Our target is a DUF2141 domain-containing protein from Asticcacaulis, or possibly one domain of it: MLSLAAAALMFAAQPGTVTVQFTSLTPDKGTVMVQLCEAAEFSTFTCRRRQGIAVKGNTVTATFDNIPAGRYAVTAFQDENNDGRLARNLMGVPTEPWAFSGKPEFLMGPPSFDSVAIDVPATGKSLSLKMQK

Our starting binder is an antibody Fv, with a heavy and a light chain: VH: EVQLQQSGAELVKPGASVKLSCTASGFTITNYNMHWVKQRPEQGLEWIGRIFPLNGNTKYDPKFQGKATITADTSSNSAYLQLSSLTSEDTAVYYCSRQPSFSYFDYWGQGTLVTVSA VL: DIQMTQSPSSLSASLGGKVTITCKASQDIRNDLAWYQHKPGKGPRLLIHYAKYLNPGIPSRFSGSGSGRDYSFSISNLEPEDIATYYCLQLVNGDTFGGGTKLEIK

Predicted starting complex, target first:
């Protein structure tokens, strides 16, 4: 009873907060590594706001507090072997589940910030991203 | 402001051990790979190994297996490098650095000089 | 592990000039390569990541290029603060620095 009500409340937007639910994870394996990026950070692949969340089940929720209103990109991958790095095949294509806000394609190089950006109001933002393979 | 503050210079005898520290400010180390890099006098940079503090996963260059032990303490926001059975070949400057998951070693400490002298 | 062969090991150039440093990987590293500047008494400074993208705050006179196994790093309009040792780094398999290039300005 308490867990269902708590789960519903955890997905509601809250002021200064960005909440991202990741779905379609490899169940019970590794860690979701997630970044919340400002425009200036995105092109460097180095974003100061980041989290790692151990995977239990096939869904993970990340919460970023104290987020000013503005434009941000969400980037993530499931680090299945817990080495903190995105695994890639010999062609350079990610072999672990990944997500961006928006519609990225690695064959075309890194996506633009504008193509993946979300608007975060002062009242907060909640979104759900389905991991890709 | 992101900073990595390393412990001070060490003068140690052959056969001893030393433990170097690297304390982070402006970020928490939990979700960053923390790396250690060696530079002998007049030599290039050599990667020693890394730790991912969230889960304690480590990896070392084979050259440093048995020589180096990397640990992290998230409560003190610090990474450590322990060097054992010191010889003159261990005289070097040791750097720590952090690595974001989609990037490279973006911030480095100032380096710690270890001098091994009889 | 992937070996990185960096050339030249040292070079000397005039102010305002241009230099080019190369790194060759023992196998295809798919642009997964960074360039660093290192001055004595300081930690290395990340200049270029993913072979060609400038790190924030790095002047545009620094540049990188290449693909596959062969990568180049150039500094144009050389200034006195460019006196340093430069390194490439790959993370595809192992973490391997190039041997370094010591730059002097005469």
């Amino acid at each position: 009873m308490l867990s269902l009500a708590a789960a519903a409340l955890m997905f509601a937007a809250q002021p200064g907060t960005v909440t991202v639910q990741f779905t379609s994870l490899t169940p019970d394996k590794g860690t979701v590594m997630v970044q919340l990026c400002e425009a200036a950070e995105f092109s460097t692949f180095t974003c100061r706001r980041r989290q790692g969340i151990a995977v239990k089940g096939n869904t993970v929720t990340a919460t970023f507090d104290n987020i000013p209103a503005g434009r941000y990109a969400v980037t993530a991958f499931q680090d299945e072997n817990n080495d903190g790095r995105l695994a890639r095949n010999l062609m350079g294509v990610p072999t672990e589940p990944w997500a961006f806000s928006g519609k990225p394609e690695f064959l075309m190089g890194p996506p633009s910030f504008d193509s993946v950006a979300i608007d975060v109001p002062a009242t907060g933002k909640s979104l759900s991203l389905k991991m890709q393979k | 402001e992101v900073q990595l503050q390393q412990s001070g210079a060490e003068l140690v005898k052959p056969g001893a051990s030393v433990k170097l520290s690297c304390t982070a400010s402006g970020f928490t180390i939990t979700n960053y790979n923390m790396h250690w890099v060696k530079q002998r006098p007049e030599q290039g940079l050599e990667w020693i190994g890394r730790i991912f503090p969230l889960n304690g996963n480590t990896k070392y260059d084979p050259k440093f297996q048995g020589k180096a032990t990397i640990t992290a303490d998230t409560s003190s926001n610090s990474a450590y490098l322990q060097l054992s059975s010191l010889t003159s070949e261990d005289t070097a400057v040791y750097y720590c650095s952090r690595q974001p998951s989609f990037s490279y070693f973006d911030y480095w400490g100032q380096g710690t000089l270890v001098t091994v002298s009889a | 592990d992937i070996q990185m062969t960096q050339s030249p090991s040292s070079l000397s150039a005039s102010l305002g000039g241009k230099v080019t440093i190369t790194c060759k990987a023992s196998q295809d590293i798919r642009n997964d390569l960074a360039w660093y500047q290192h001055k004595p008494g300081k930690g290395p400074r990340l200049l270029i990541h993913y072979a060609k993208y400038l790190n924030p705050g790095i002047p545009s006179r620094f540049s990188g290029s290449g693909s596959g196994r062969d990568y180049s790093f150039s500094i144009s309009n050389l200034e006195p603060e460019d006196i340093a040792t430069y390194y490439c780094l790959q993370l595809v398999n192992g973490d391997t620095f190039g041997g370094g290039t010591k730059l002097e300005i005469k």

Residues are numbered sequentially along each chain, not by an antibody numbering scheme. Every structure and outcome here is a prediction, with no binding experiment behind it.

Let's look at the site. The target's strands present M33, Q35, R50 and F77, while T44, F45 and T46 run from a short helix into a loop. Another loop carries N82, D83 and G84, followed by two arginines, R85 and R88, interspersed with the hydrophobic L86 and L90. Each mutant is built on the best design so far, the incumbent, and compared with it.

## Heavy-chain N31L

We begin in CDR-H1, where N31L gives a large gain in predicted affinity. The asparagine rests against target M33 alone. Leucine keeps that contact and also reaches target R50 and Q51, although heavy-chain N55 stops packing against target N82. A nonpolar side chain plausibly makes a better partner for a methionine and the aliphatic stems of its neighbours. This mutant becomes the incumbent.

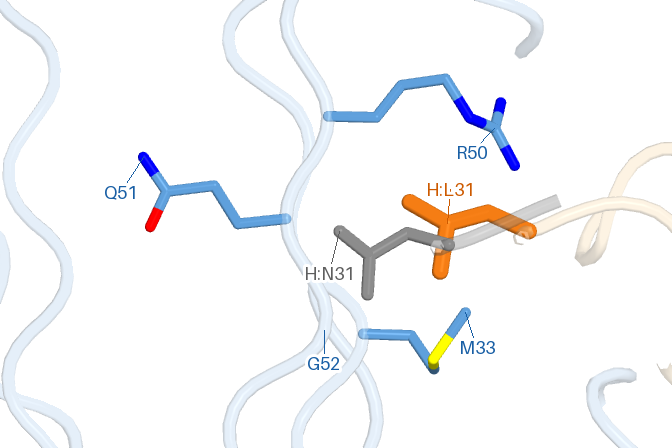
Heavy-chain N31L, with the old side chain in gray, the new one in orange, and target M33, R50, Q51 and G52 in blue. Here and below, any dashes link polar atoms that lie close in one sampled model; the description keeps to bonds found in a majority of the models.

## Heavy-chain Q99D

Q99D, in CDR-H3, is expected to raise affinity for the target. The glutamine's hydrogen bond to target R85 becomes a salt bridge, and this pairing of opposite charges is the likely benefit. Two hydrogen bonds also appear, from heavy-chain H35 to target R85 and from the heavy-chain P100 backbone to target R50, while heavy-chain N57 loses contact with target N82. We carry the substitution forward.

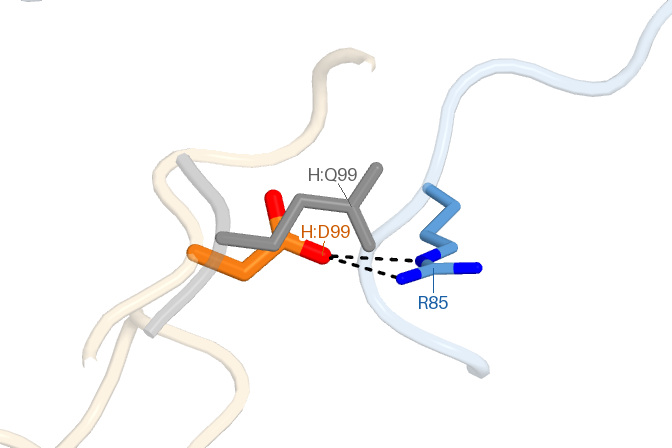
Heavy-chain Q99D beside target R85.

## Light-chain R30G

Between the incumbent and the CDR-L1 mutant R30G, the better predicted binder is the mutant. The arginine lies against target M91 and G92 and hydrogen-bonds to the M91 backbone. Glycine only grazes target L90, but light-chain D28 now settles against that leucine. Removing a long, positive side chain may let the two loops fit more comfortably. We keep the glycine.

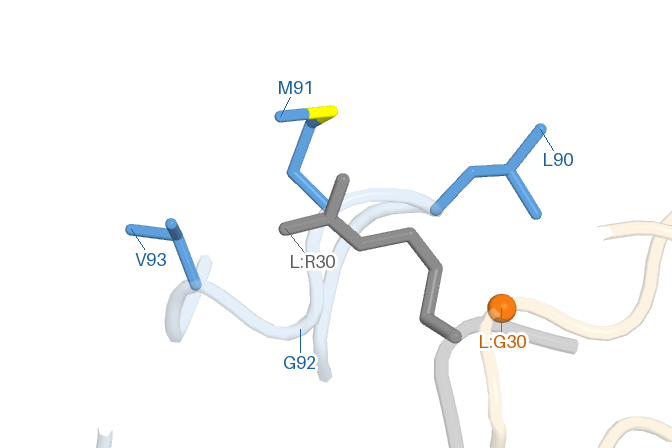
Light-chain R30G with target L90, M91, G92 and V93.

## Heavy-chain L54T

With L54T in CDR-H2, predicted engagement with the target fades. The leucine just brushes target T31, and threonine has no lasting contact. Elsewhere, light-chain Y53 meets target P110, but heavy-chain F102 comes away from target L86. That lost hydrophobic contact may be the cost, though the link is indirect. The incumbent stays.

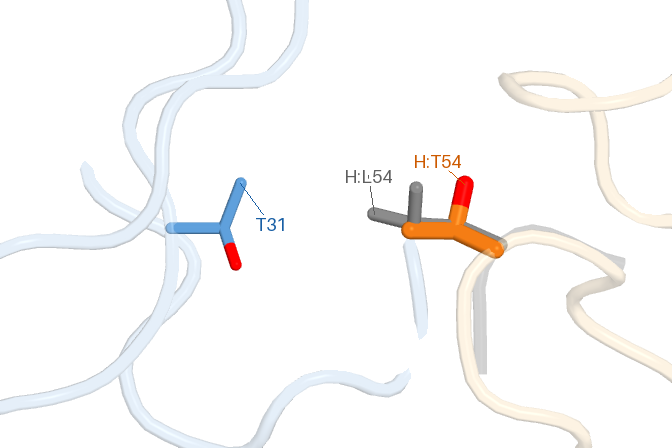
Heavy-chain L54T near target T31.

## Light-chain G30K

Back in CDR-L1, G30K brings a loss of predicted affinity. Where glycine grazes target L90, lysine lies against target M91 and G92, much as arginine does. Light-chain D28 loses target L90 and heavy-chain L31 loses target G52. Heavy-chain R50 and N57 gain a salt bridge and a packing contact, respectively, with target D83, but these evidently do not compensate. Both long, positive residues trail glycine, which suggests that bulk or charge is unwelcome here. G30 remains.

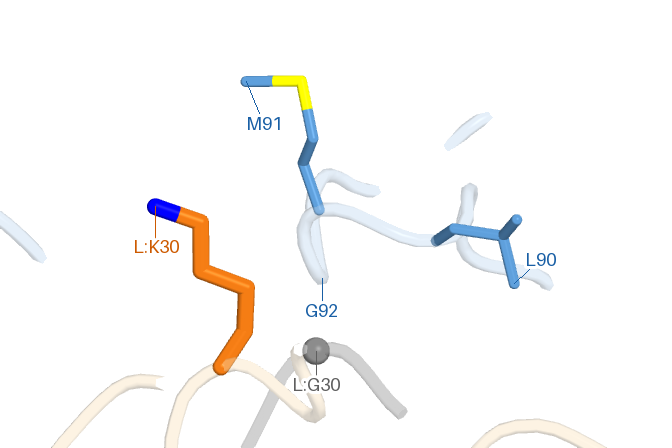
Light-chain G30K with target L90, M91 and G92.

## Heavy-chain F105D

F105D, in CDR-H3, is expected to lower affinity. The phenylalanine hardly reaches target R85, and aspartate finds no stable partner despite its complementary charge. Meanwhile, heavy-chain S101 loses its hydrogen bond to target R50, and heavy-chain F102 loses target L86. The ring probably supports the loop that positions those residues, and it stays in the design.

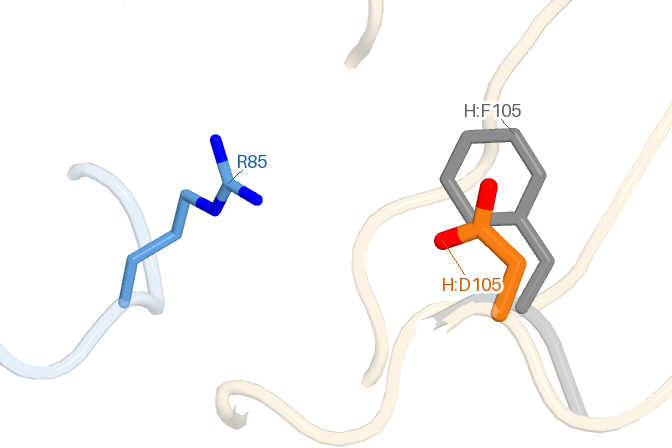
Heavy-chain F105D near target R85.

## Heavy-chain Y32Q

Set the CDR-H1 mutant Y32Q against the incumbent, and the incumbent is by far the better predicted binder. Both side chains lean on target R50. Heavy-chain N33 loses a hydrogen bond to the target G84 backbone, while heavy-chain F52 picks up target N82. These shifts hardly explain so large a drop. Perhaps an aromatic face suits the arginine in a way an amide cannot. We retain the tyrosine.

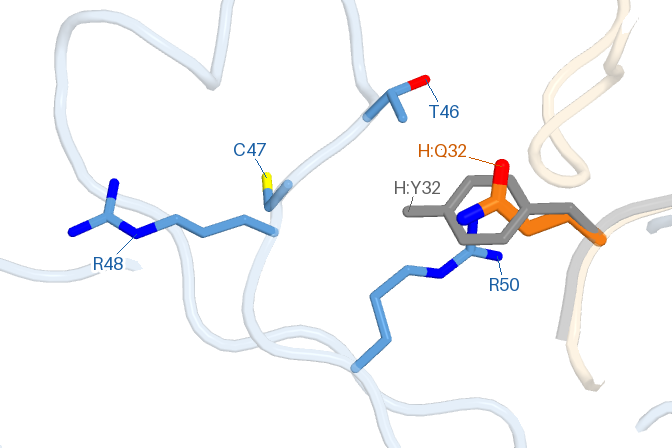
Heavy-chain Y32Q with target T46, C47, R48 and R50.

## Heavy-chain D106E

With D106E, near the end of CDR-H3, modelled engagement weakens. Either acid only skims target T46, and heavy-chain R50 and N57 actually gain contacts with target D83. The contacts therefore leave this result unexplained, although the extra methylene might disturb the base of the loop. The incumbent is unchanged.

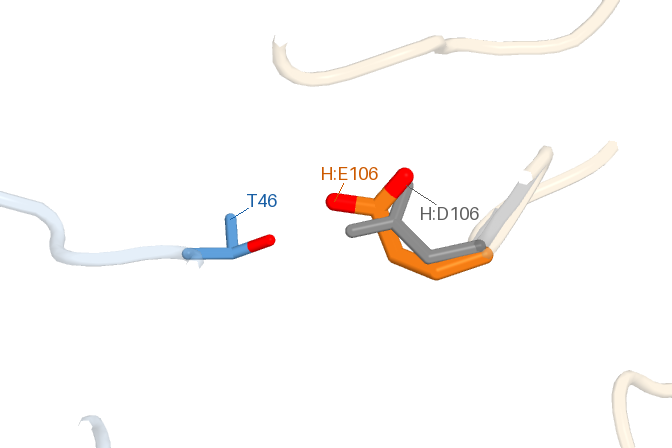
Heavy-chain D106E near target T46.

## Heavy-chain F52E

In CDR-H2, F52E produces a large loss of predicted affinity. The phenylalanine covers target M33, D83 and G84. The mutant cannot be placed reliably on the target, so we have no new contacts to read. A reasonable inference is that glutamate gives up a broad nonpolar surface while bringing negative charge close to target D83. We keep F52.

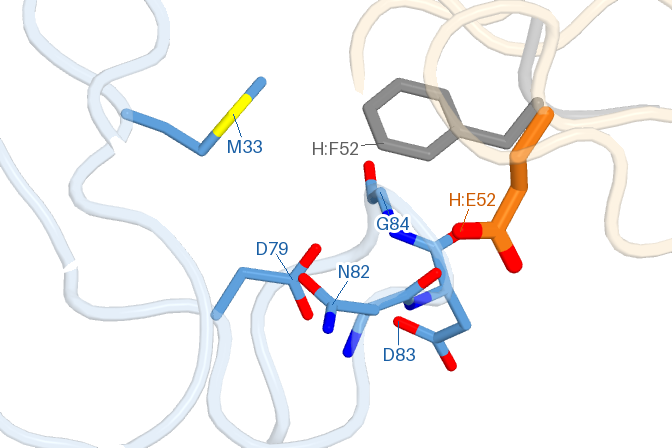
Heavy-chain F52E, laid onto the incumbent's pose, with target M33, D79, N82, D83 and G84.

## Light-chain Y50F

Y50F, in CDR-L2, is expected to reduce affinity. Tyrosine sits against target R88, whereas phenylalanine scarcely touches it. In the heavy chain, S101 loses hydrogen bonds to target R50 and L86, and L31 loses target G52, despite new heavy-chain contacts with target D83 and A76. The hydroxyl may help seat the ring beside the arginine, with effects across the interface. The tyrosine stays.

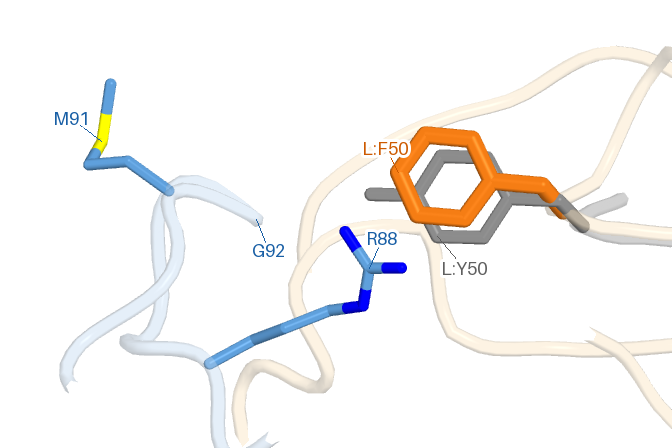
Light-chain Y50F with target R88, M91 and G92.

## Heavy-chain Y104F

Of the incumbent and the CDR-H3 mutant Y104F, the stronger computed binder is the incumbent. Tyrosine hydrogen-bonds to target T46 and the target T44 backbone. Without the hydroxyl, the ring makes no persistent contact, which probably accounts for the decline. Heavy-chain S101 and L31 also suffer the same losses as in the previous mutant, while contacts appear with target D83 and T75. We leave Y104 in place.

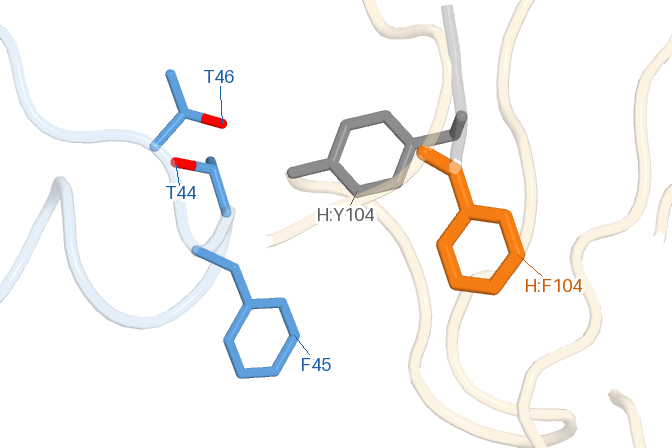
Heavy-chain Y104F with target T44, F45 and T46.

## Light-chain V92Y

With V92Y in CDR-L3, predicted engagement intensifies. Valine has no consistent contact with the target, but the larger tyrosine reaches target L90. This added hydrophobic packing appears to outweigh the loss of the hydrogen bond from heavy-chain N33 to the target G84 backbone. The mutant takes over as incumbent.

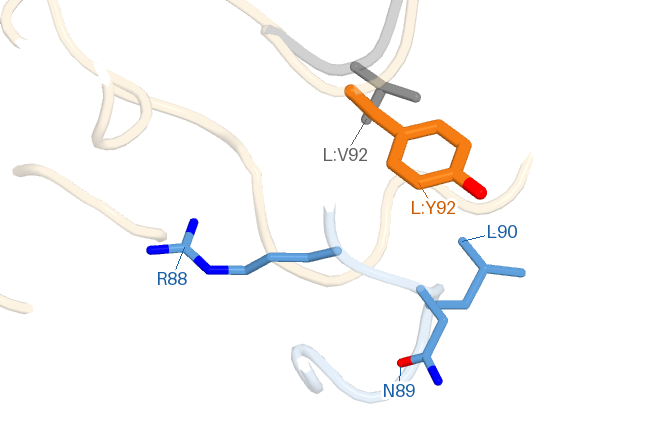
Light-chain V92Y with target R88, N89 and L90.

## Heavy-chain N33Y

N33Y, in CDR-H1, leads to a steep fall in predicted affinity. The asparagine hydrogen-bonds to the backbone of target D83, and with tyrosine no trustworthy model of the complex emerges. The ring may simply be too big for a place where a small amide meets the target's main chain. The incumbent holds.

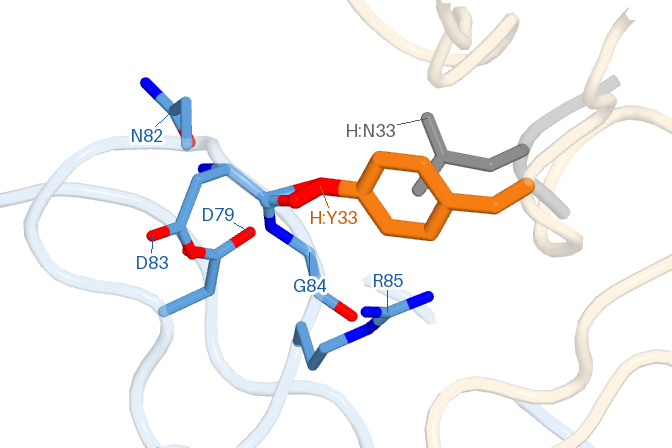
Heavy-chain N33Y with target D79, N82, D83, G84 and R85.

## Light-chain Y92R

Y92R, in CDR-L3, is expected to leave affinity about the same. Like tyrosine, arginine lies against target L90. It also contacts target N89 and hydrogen-bonds to the backbones of target R88 and N89, while light-chain D32 gains a salt bridge to target R88. The cost of ordering and desolvating an arginine may cancel those additions, or the shared leucine contact may be what counts. With no clear gain, we keep tyrosine.

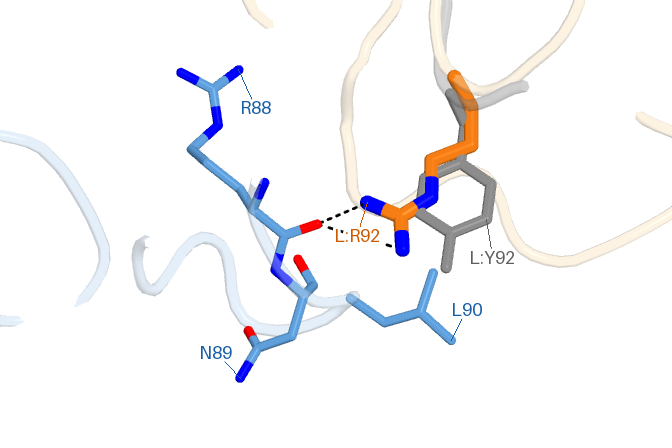
Light-chain Y92R with target R88, N89 and L90.

## Heavy-chain D106L

Compare the CDR-H3 mutant D106L with the incumbent, and the incumbent is predicted to bind far better. The aspartate's faint contact with target T46 disappears with leucine. Heavy-chain P100 loses its backbone hydrogen bond to target R50, and heavy-chain F102 loses target Q35 and F77, although light-chain D32 pairs with target R88. Since glutamate also falls short here, both the length and the charge of aspartate may help shape the loop. D106 stays.

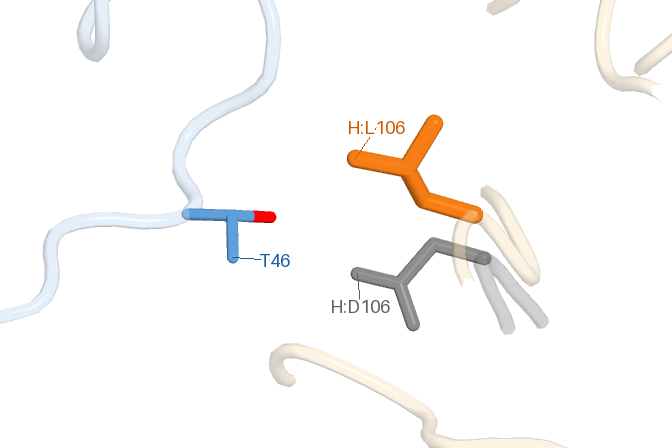
Heavy-chain D106L near target T46.

## The resulting design

The best design overall carries heavy-chain N31L and Q99D together with light-chain R30G and V92Y. Its interface is modelled with confidence, and it is predicted to bind far better than the starting antibody.

Here is its sequence: VH: EVQLQQSGAELVKPGASVKLSCTASGFTITLYNMHWVKQRPEQGLEWIGRIFPLNGNTKYDPKFQGKATITADTSSNSAYLQLSSLTSEDTAVYYCSRDPSFSYFDYWGQGTLVTVSA VL: DIQMTQSPSSLSASLGGKVTITCKASQDIGNDLAWYQHKPGKGPRLLIHYAKYLNPGIPSRFSGSGSGRDYSFSISNLEPEDIATYYCLQLYNGDTFGGGTKLEIK

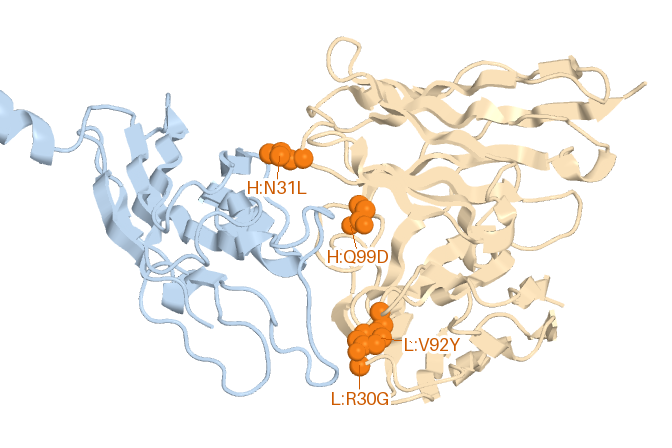
The whole final complex, with the target in pale blue, the binder in pale orange, and the side chains that differ from the start as orange spheres.

So what does this target want from a binder? Around target M33 and R50, the predictions favor nonpolar and aromatic surfaces, supplied by heavy-chain L31, Y32 and F52. Target R85 is best served by acids, heavy-chain D99 and light-chain D95, and the target D83 backbone by the small amide of heavy-chain N33. In CDR-H3, heavy-chain F102 covers target F45, F77 and L86, heavy-chain S101 adds hydrogen bonds, and heavy-chain Y104 offers its hydroxyl to target T44 and T46.

On the light chain, the predictions favor glycine at position 30, tyrosine at 50, and a side chain at 92 long enough to reach target L90, whether tyrosine or arginine.

They argue against a long, positive residue at light-chain 30, a bulky ring at heavy-chain 33, and trading the rings at heavy-chain 32 or 52 for flexible polar side chains. They also favor keeping heavy-chain L54, F105 and D106: a residue that scarcely meets the target is not necessarily free to change.